Mutating a nanobody against a bacterial TIGR04076 family protein

Target sequence: MTDPTSNPNAPQEAPVPAGSAGAAAASGASDEFELYDLRVEVVESGRPFVMHAKKGDWFEVIGGRVILPKDNPSFSLYGLLAVLPFIPAKQRPTHPNDWMTTDTLIASTDPACGVQFKITRLGRRTLRHGDFSVVPLDAGDNA

Starting nanobody: EVQLVESGGGVVQPGGSLRLSCVASRIKSDSDTMAWYRQTPGNQRDWLATISKKDRTNYADSVKGRFTVSRDNAKNTVYLQMNSLRPEDTALYYCRDLDDDYWGQGTLVTVSS

The predicted pose of the binder on its target:
């Protein structure tokens, strides 16, 4: 039943580690963090059926879920490959000067096809750590 | 089992204003995030605005500064105040519960040119 994060070599340090949200508060707010919900949309297509991507096709990322529109429940596989590397970064709040904050357009991986994707931040969602991870908060790992 | 009902649509002249309402009809009114979308014929639904926890708001560039989303949790109602309306704002307007992916039936706004 031992908790690996309660390492006996870990001293009871002064409670000042950066990001130790749970140490200062007993409320649910101390276990909360924010992510942006996202909309991903095909905004340019050189032809009607390139990469199985049609202008106006979209999906959203709501919290940890990919949501397809009920009346058009598909999205280009190769479009997903182009946009997925950006989605986790786009969901995190970023500095106003960061290009993740300012830039919205992603080119397709095929330079001949002309398909472009737009990632729009819809708004911040408050989430709780325990809904996403079994790793305890405040494990002393400030990596 | 959430039902969302939009109202307040109608015909308005350019430059005019309308206030849309979206009433949630069930107990799960603790959804943190509600949004407004609109749709013109032949097009996908476009996102307009989101209101989330602590009444934080975000807007699409096309409506920023003209539209305001708000809510009254005691009435289970979300509002969209639309000012400085333009003919291109003519659309069917939907509210949506982003937490559980419920949509209303839509209310029609027509801005006559």
């Amino acid at each position: 039943m031992t908790d690996p994060t309660s390492n006996p070599n870990a001293p009871q340090e002064a409670p000042v580690p950066a990001g130790s949200a749970g140490a200062a508060a007993a409320s649910g707010a101390s276990d909360e963090f924010e992510l942006y919900d996202l909309r991903v949309e095909v905004v340019e297509s050189g032809r009607p059926f390139v990469m199985h991507a049609k202008k106006g096709d979209w999906f959203e990322v709501i919290g940890g879920r990919v949501i397809l529109p009920k009346d058009n429940p598909s999205f280009s596989l190769y479009g997903l490959l182009a946009v997925l590397p950006f989605i986790p970064a786009k969901q995190r709040p970023t500095h106003p000067n960061d290009w993740m904050t300012t830039d919205t357009l992603i080119a397709s991986t095929d330079p001949a096809c002309g398909v472009q994707f737009k990632i729009t931040r819809l708004g911040r969602r408050t989430l709780r750590h325990g809904d996403f991870s079994v790793v305890p908060l405040d494990a002393g790992d400030n990596a | 089992e959430v039902q969302l009902v939009e109202s307040g649509g109608g015909v308005v002249q350019p430059g005019g204003s309308l206030r849309l309402s979206c009433v949630a009809s069930r107990i799960k009114s603790d959804s943190d995030t509600m949004a407004w979308y609109r749709q013109t014929p032949g097009n996908q639904r476009d996102w307009l605005a989101t209101i989330s926890k602590k009444d934080r708001t975000n807007y699409a560039d096309s409506v920023k500064g003209r539209f305001t989303v708000s809510r009254d949790n005691a009435k289970n109602t979300v509002y969209l105040q639309m000012n400085s309306l333009r003919p291109e704002d003519t659309a069917l307007y939907y509210c949506r519960d982003l937490d559980d992916d419920y949509w209303g039936q839509g209310t029609l706004v027509t801005v006559s040119s």

The site lay mostly on the target's strands, where charged residues (Glu34, Arg39, Glu60, Arg124, Arg125) mixed with hydrophobic ones (Trp58, Ile62, Leu122). The starting nanobody met it with framework residues as well as CDR2 and CDR3. Numbering is sequential along each chain, without an antibody scheme. All structures and binding outcomes here came from computation, and none was measured. Each step mutated the incumbent, meaning the best design so far, and was compared with it.

1. L98I changed a CDR3 leucine that packed against target Ile62 and made a backbone hydrogen bond to target Arg65. The mutation was predicted to be strongly deleterious, and the starting design stayed. The variant could not be placed on the target with confidence. Isoleucine branches closer to the backbone than leucine, so the loop may have been sensitive to side-chain shape here.

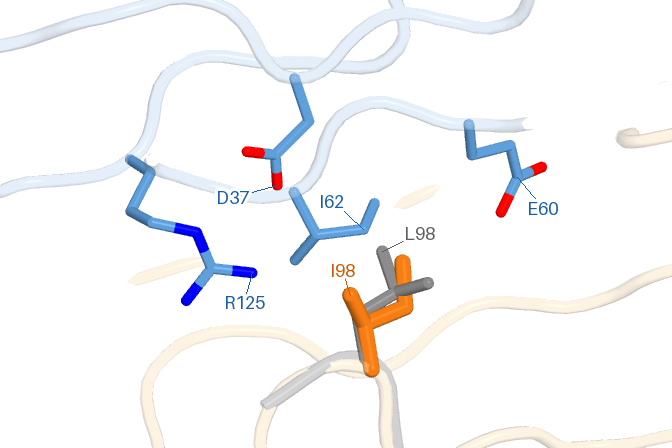
L98I laid onto the earlier design's pose near target Asp37, Glu60, Ile62 and Arg125, with the old side chain gray, the new one orange and target residues blue. The close-ups each come from a single predicted structure, whose polar contacts are dashed; some don't hold up in repeat predictions, and the text doesn't count them.

2. K54D reversed the charge of a CDR2 lysine that had no lasting contact with the target. This was predicted to be beneficial, and the variant became the incumbent. Asp54 sat near the like-charged target Glu34, and binder Lys53 lost its salt bridge to target Glu32. Both changes looked unfavorable, so the contacts did not explain the gain.

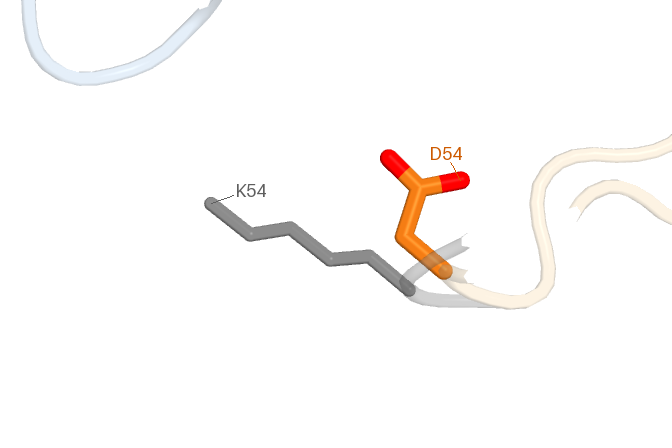
K54D, with no target residue near enough to be drawn.

3. S52D replaced a CDR2 serine that hydrogen-bonded to the backbone of target Arg124. It was predicted to be beneficial and was carried forward alongside K54D. Asp52 only grazed Arg124. Binder Asp54 was no longer close to target Glu34, while binder Gln44 lost its hydrogen bond to target Trp58 and binder Arg56 stopped packing against Arg124. A negative charge near that arginine may have helped, although no salt bridge formed.

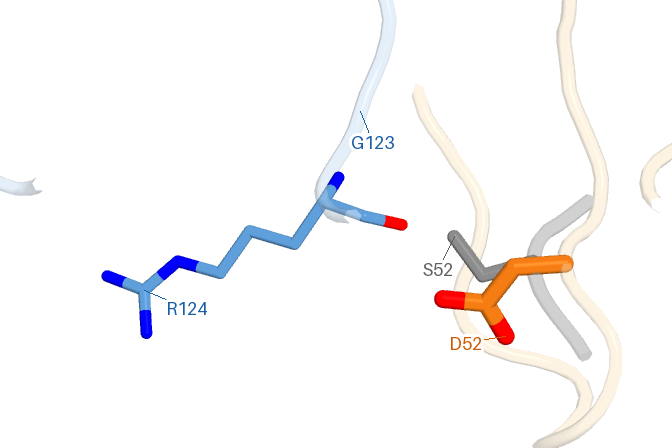
S52D beside target Gly123 and Arg124.

4. D101L altered a CDR3 aspartate that just brushed target Ile67 and Lys70. The swap was predicted to be beneficial, so it joined K54D and S52D in the incumbent. Leu101 packed against target Ile62 and Ile67, while binder Leu98 gave up its own packing on Ile62. Binder Asp46 gained a salt bridge to target Arg39, binder Arg56 again rested on target Arg124, and binder Asp54 was back near target Glu34. Leucine probably suited the isoleucine patch better than a carboxylate, which is costly to strip of water.

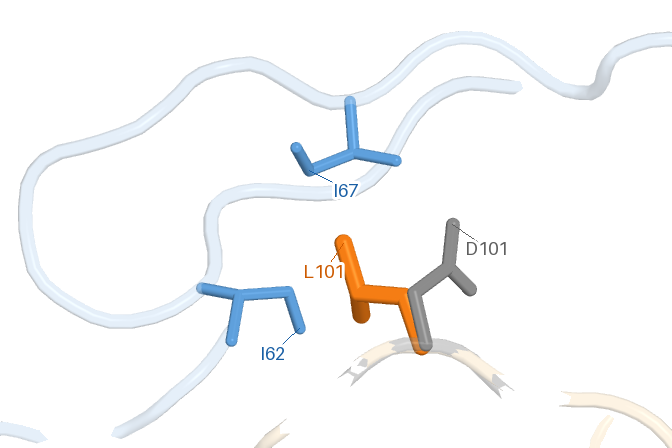
D101L with target Ile62 and Ile67, the old binder laid onto the new pose.

5. T33E put glutamate in place of a CDR1 threonine that made only glancing contact with target Arg125. The result was predicted to be strongly deleterious, and it was dropped. Glu33 formed a salt bridge with target Arg65, but the nanobody sat in a different pose. The longer, charged side chain may have been incompatible with the previous arrangement.

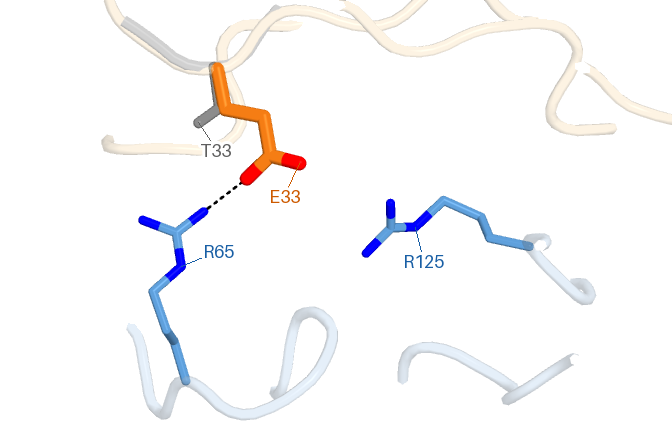
T33E with target Arg65 and Arg125, the old binder laid onto the new pose.

6. R56I removed a CDR2 arginine that formed a salt bridge with target Glu34 and packed against target Arg124 despite their shared charge. Predicted to be deleterious, the mutation was not kept. Ile56 found no stable contact, though binder Asn58 gained hydrogen bonds to the backbone of target Arg121 and Leu122. These apparently did not make up for the lost charge pair.

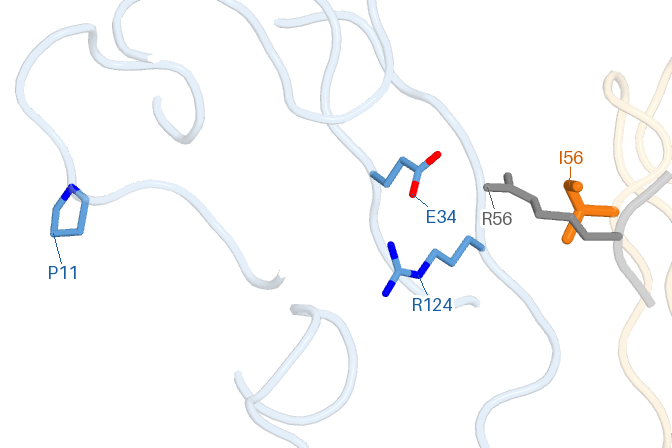
R56I near target Pro11, Glu34 and Arg124.

7. T50V exchanged the hydroxyl of a CDR2 threonine, which hydrogen-bonded to the backbone of target Leu122, for a methyl group. This was predicted to be neutral, leaving the incumbent in place. Val50 packed against target Leu122 and Gly123, and binder Asn58 traded its Leu122 packing for hydrogen bonds to the backbone of target Arg121 and Leu122. The neighbors seemed to have swapped roles at little net cost.

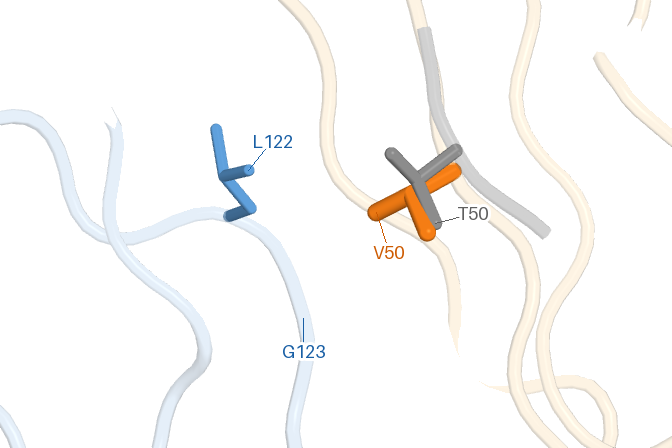
T50V beside target Leu122 and Gly123.

8. R96N shortened and neutralized the CDR3 arginine that formed a salt bridge with target Glu60. The change was predicted to be strongly deleterious and was discarded. No reliable pose emerged. Asparagine has neither the charge nor the reach of arginine, which suggested that the pairing with Glu60 helped anchor the nanobody.

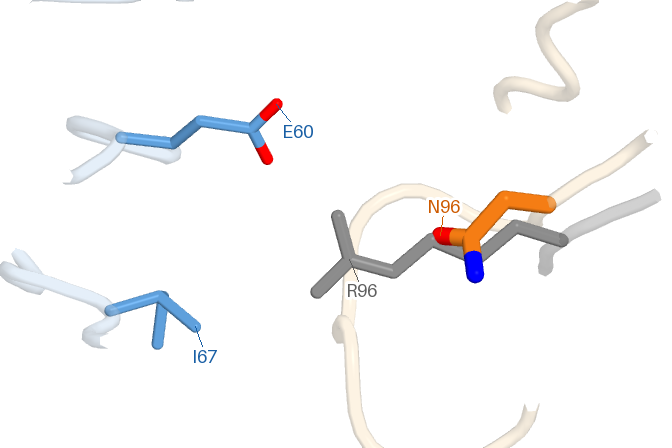
R96N near target Glu60 and Ile67.

9. D99L replaced the CDR3 aspartate that formed a salt bridge with target Arg125. Leucine here was predicted to be strongly deleterious, so Asp99 stayed. Leu99 made a backbone hydrogen bond to target Arg65, and binder Asn58 gained one to the backbone of target Leu122. The same substitution had been favored at position 101, but here it removed a charge pair, the likely source of the penalty.

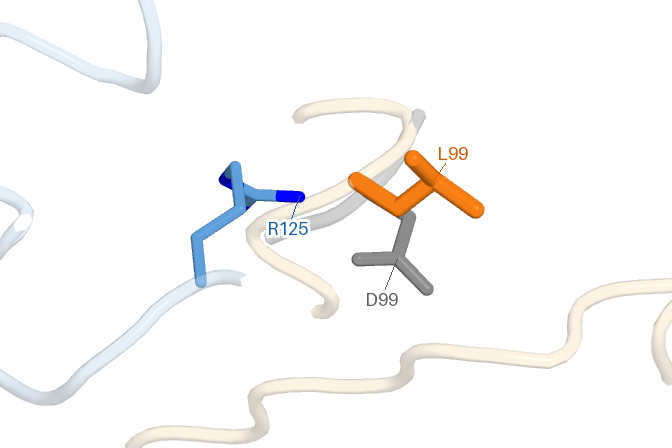
D99L beside target Arg125.

10. R96M put a long, uncharged side chain in place of the arginine paired with target Glu60. It was predicted to be strongly deleterious, and the incumbent stood. Met96 held no consistent contact. Binder Tyr37 gained packing on Glu60, binder Leu98 regained it on target Ile62, and binder Asp46 was no longer near target Glu41. Taken with R96N, this suggested that length alone could not replace arginine's charged tip.

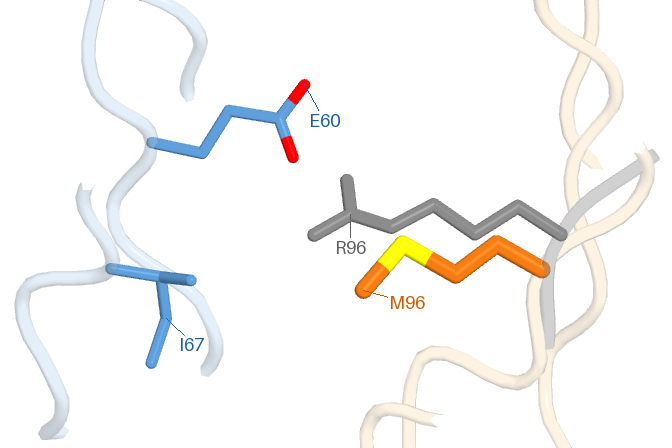
R96M near target Glu60 and Ile67.

11. N58F introduced an aromatic ring where a CDR2 asparagine lay against target Leu122 and Gly123. The mutation was predicted to be neutral and was not adopted. Phe58 kept that packing and extended it to target Arg124. The position evidently had room for a ring, but the added contact brought no predicted advantage.

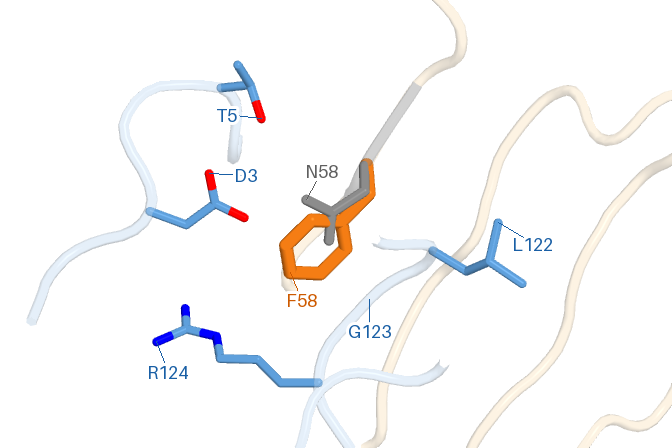
N58F with target Asp3, Thr5, Leu122, Gly123 and Arg124, the old binder laid onto the new pose.

12. R56Y substituted tyrosine for the arginine that paired with target Glu34 and lay against target Arg124. This was predicted to be deleterious, and Arg56 was retained. Tyr56 preserved the packing on Arg124, binder Asp52 gained a salt bridge to that same residue, and binder Asn58 hydrogen-bonded to the backbone of target Arg121. As with isoleucine, losing the Glu34 pairing probably outweighed the gains.

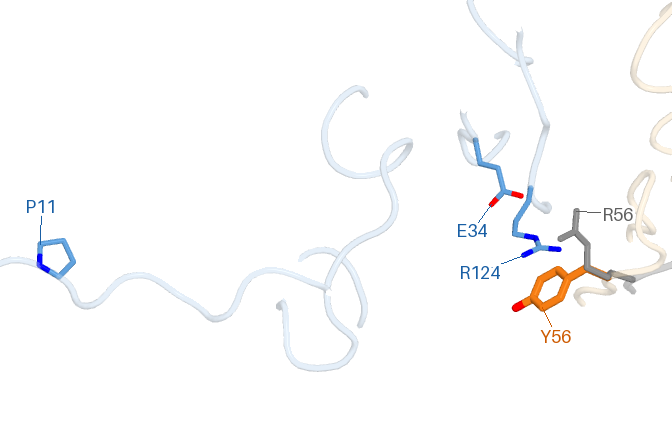
R56Y near target Pro11, Glu34 and Arg124.

13. D99T placed a small polar residue where aspartate paired with target Arg125. The variant was set aside, as threonine was predicted to be deleterious. Thr99 made only marginal contact with target Arg65 and Arg125. The penalty was smaller than with leucine, suggesting that polarity softened the loss of the charge without replacing it.

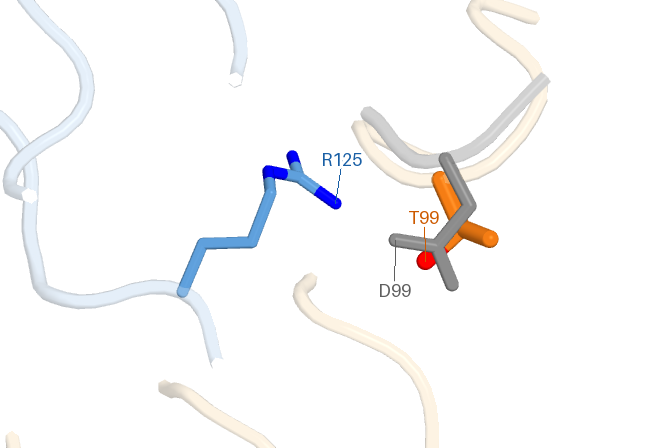
D99T beside target Arg125.

14. L98Y enlarged the CDR3 leucine, whose backbone by then hydrogen-bonded to target Arg125. It was predicted to be strongly deleterious, and Leu98 remained. Tyr98 kept the hydrogen bond and packed against target Asp37, Ile62 and Leu122, so the contacts gave no obvious explanation. Together with L98I, the result hinted that leucine's particular shape mattered.

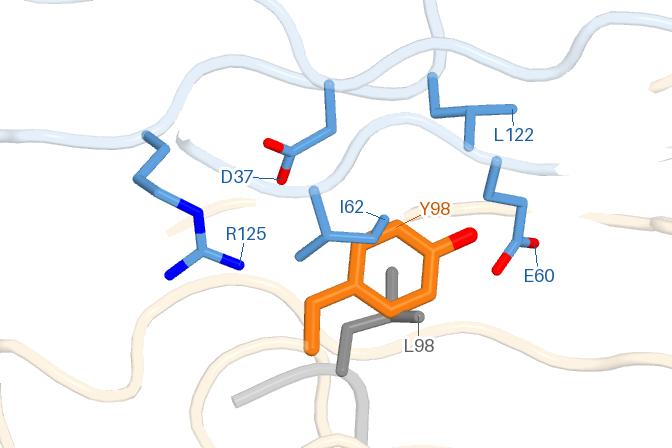
L98Y among target Asp37, Glu60, Ile62, Leu122 and Arg125.

15. R56H put histidine in place of the arginine that bridged to target Glu34 and rested on target Arg124. The mutation was predicted to be deleterious and was not carried forward. His56 scarcely reached Arg124, while binder Asn58 gained a hydrogen bond to the backbone of target Leu122. Shorter and mostly uncharged at neutral pH, histidine lost the Glu34 salt bridge, probably the weakness it shared with isoleucine and tyrosine.

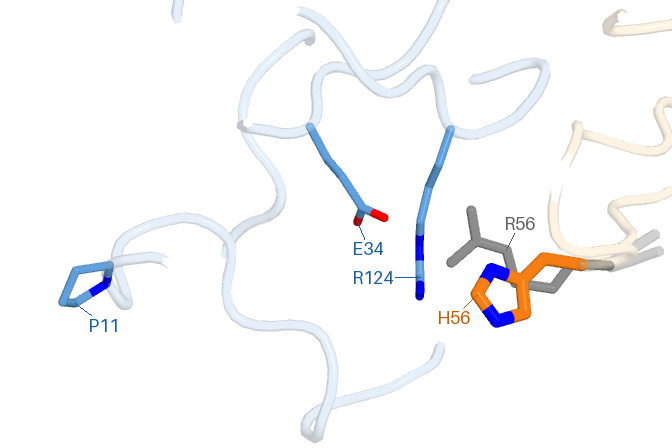
R56H near target Pro11, Glu34 and Arg124.

The best design overall came from step 4 and carried S52D, K54D and D101L. It was predicted to bind far better than the starting nanobody, with a confidently modelled interface.

Final nanobody: EVQLVESGGGVVQPGGSLRLSCVASRIKSDSDTMAWYRQTPGNQRDWLATIDKDDRTNYADSVKGRFTVSRDNAKNTVYLQMNSLRPEDTALYYCRDLDDLYWGQGTLVTVSS

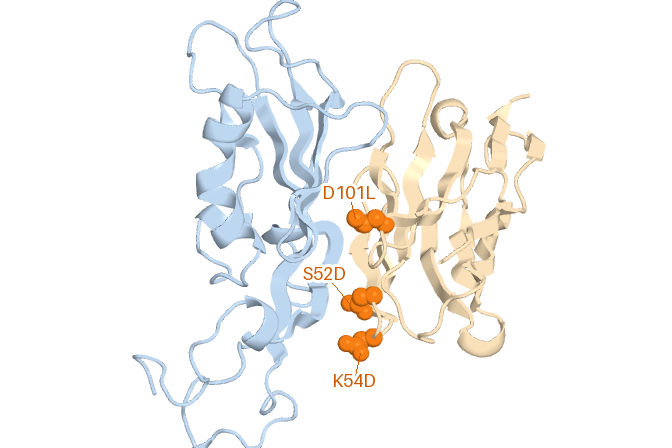
The whole final complex, with the target pale blue, the binder pale orange and the side chains that differ from the start shown as orange spheres.

For this target, the predictions favored keeping the charge pairs of binder Arg96 with target Glu60, binder Asp99 with target Arg125, and binder Arg56 with target Glu34. They also favored leucine at binder position 101, against target Ile62 and Ile67, leucine at 98, and aspartate at 52 and 54, though the reasons for those aspartates remained unclear. Binder positions 50 and 58 tolerated valine and phenylalanine, respectively, without gain. Framework residues Tyr37, Gln44, Arg45, Asp46 and Trp47 also contacted the target but were never varied. The changes to avoid, by these predictions, were neutralizing the charge pairs, putting isoleucine or tyrosine at 98, and putting glutamate at 33.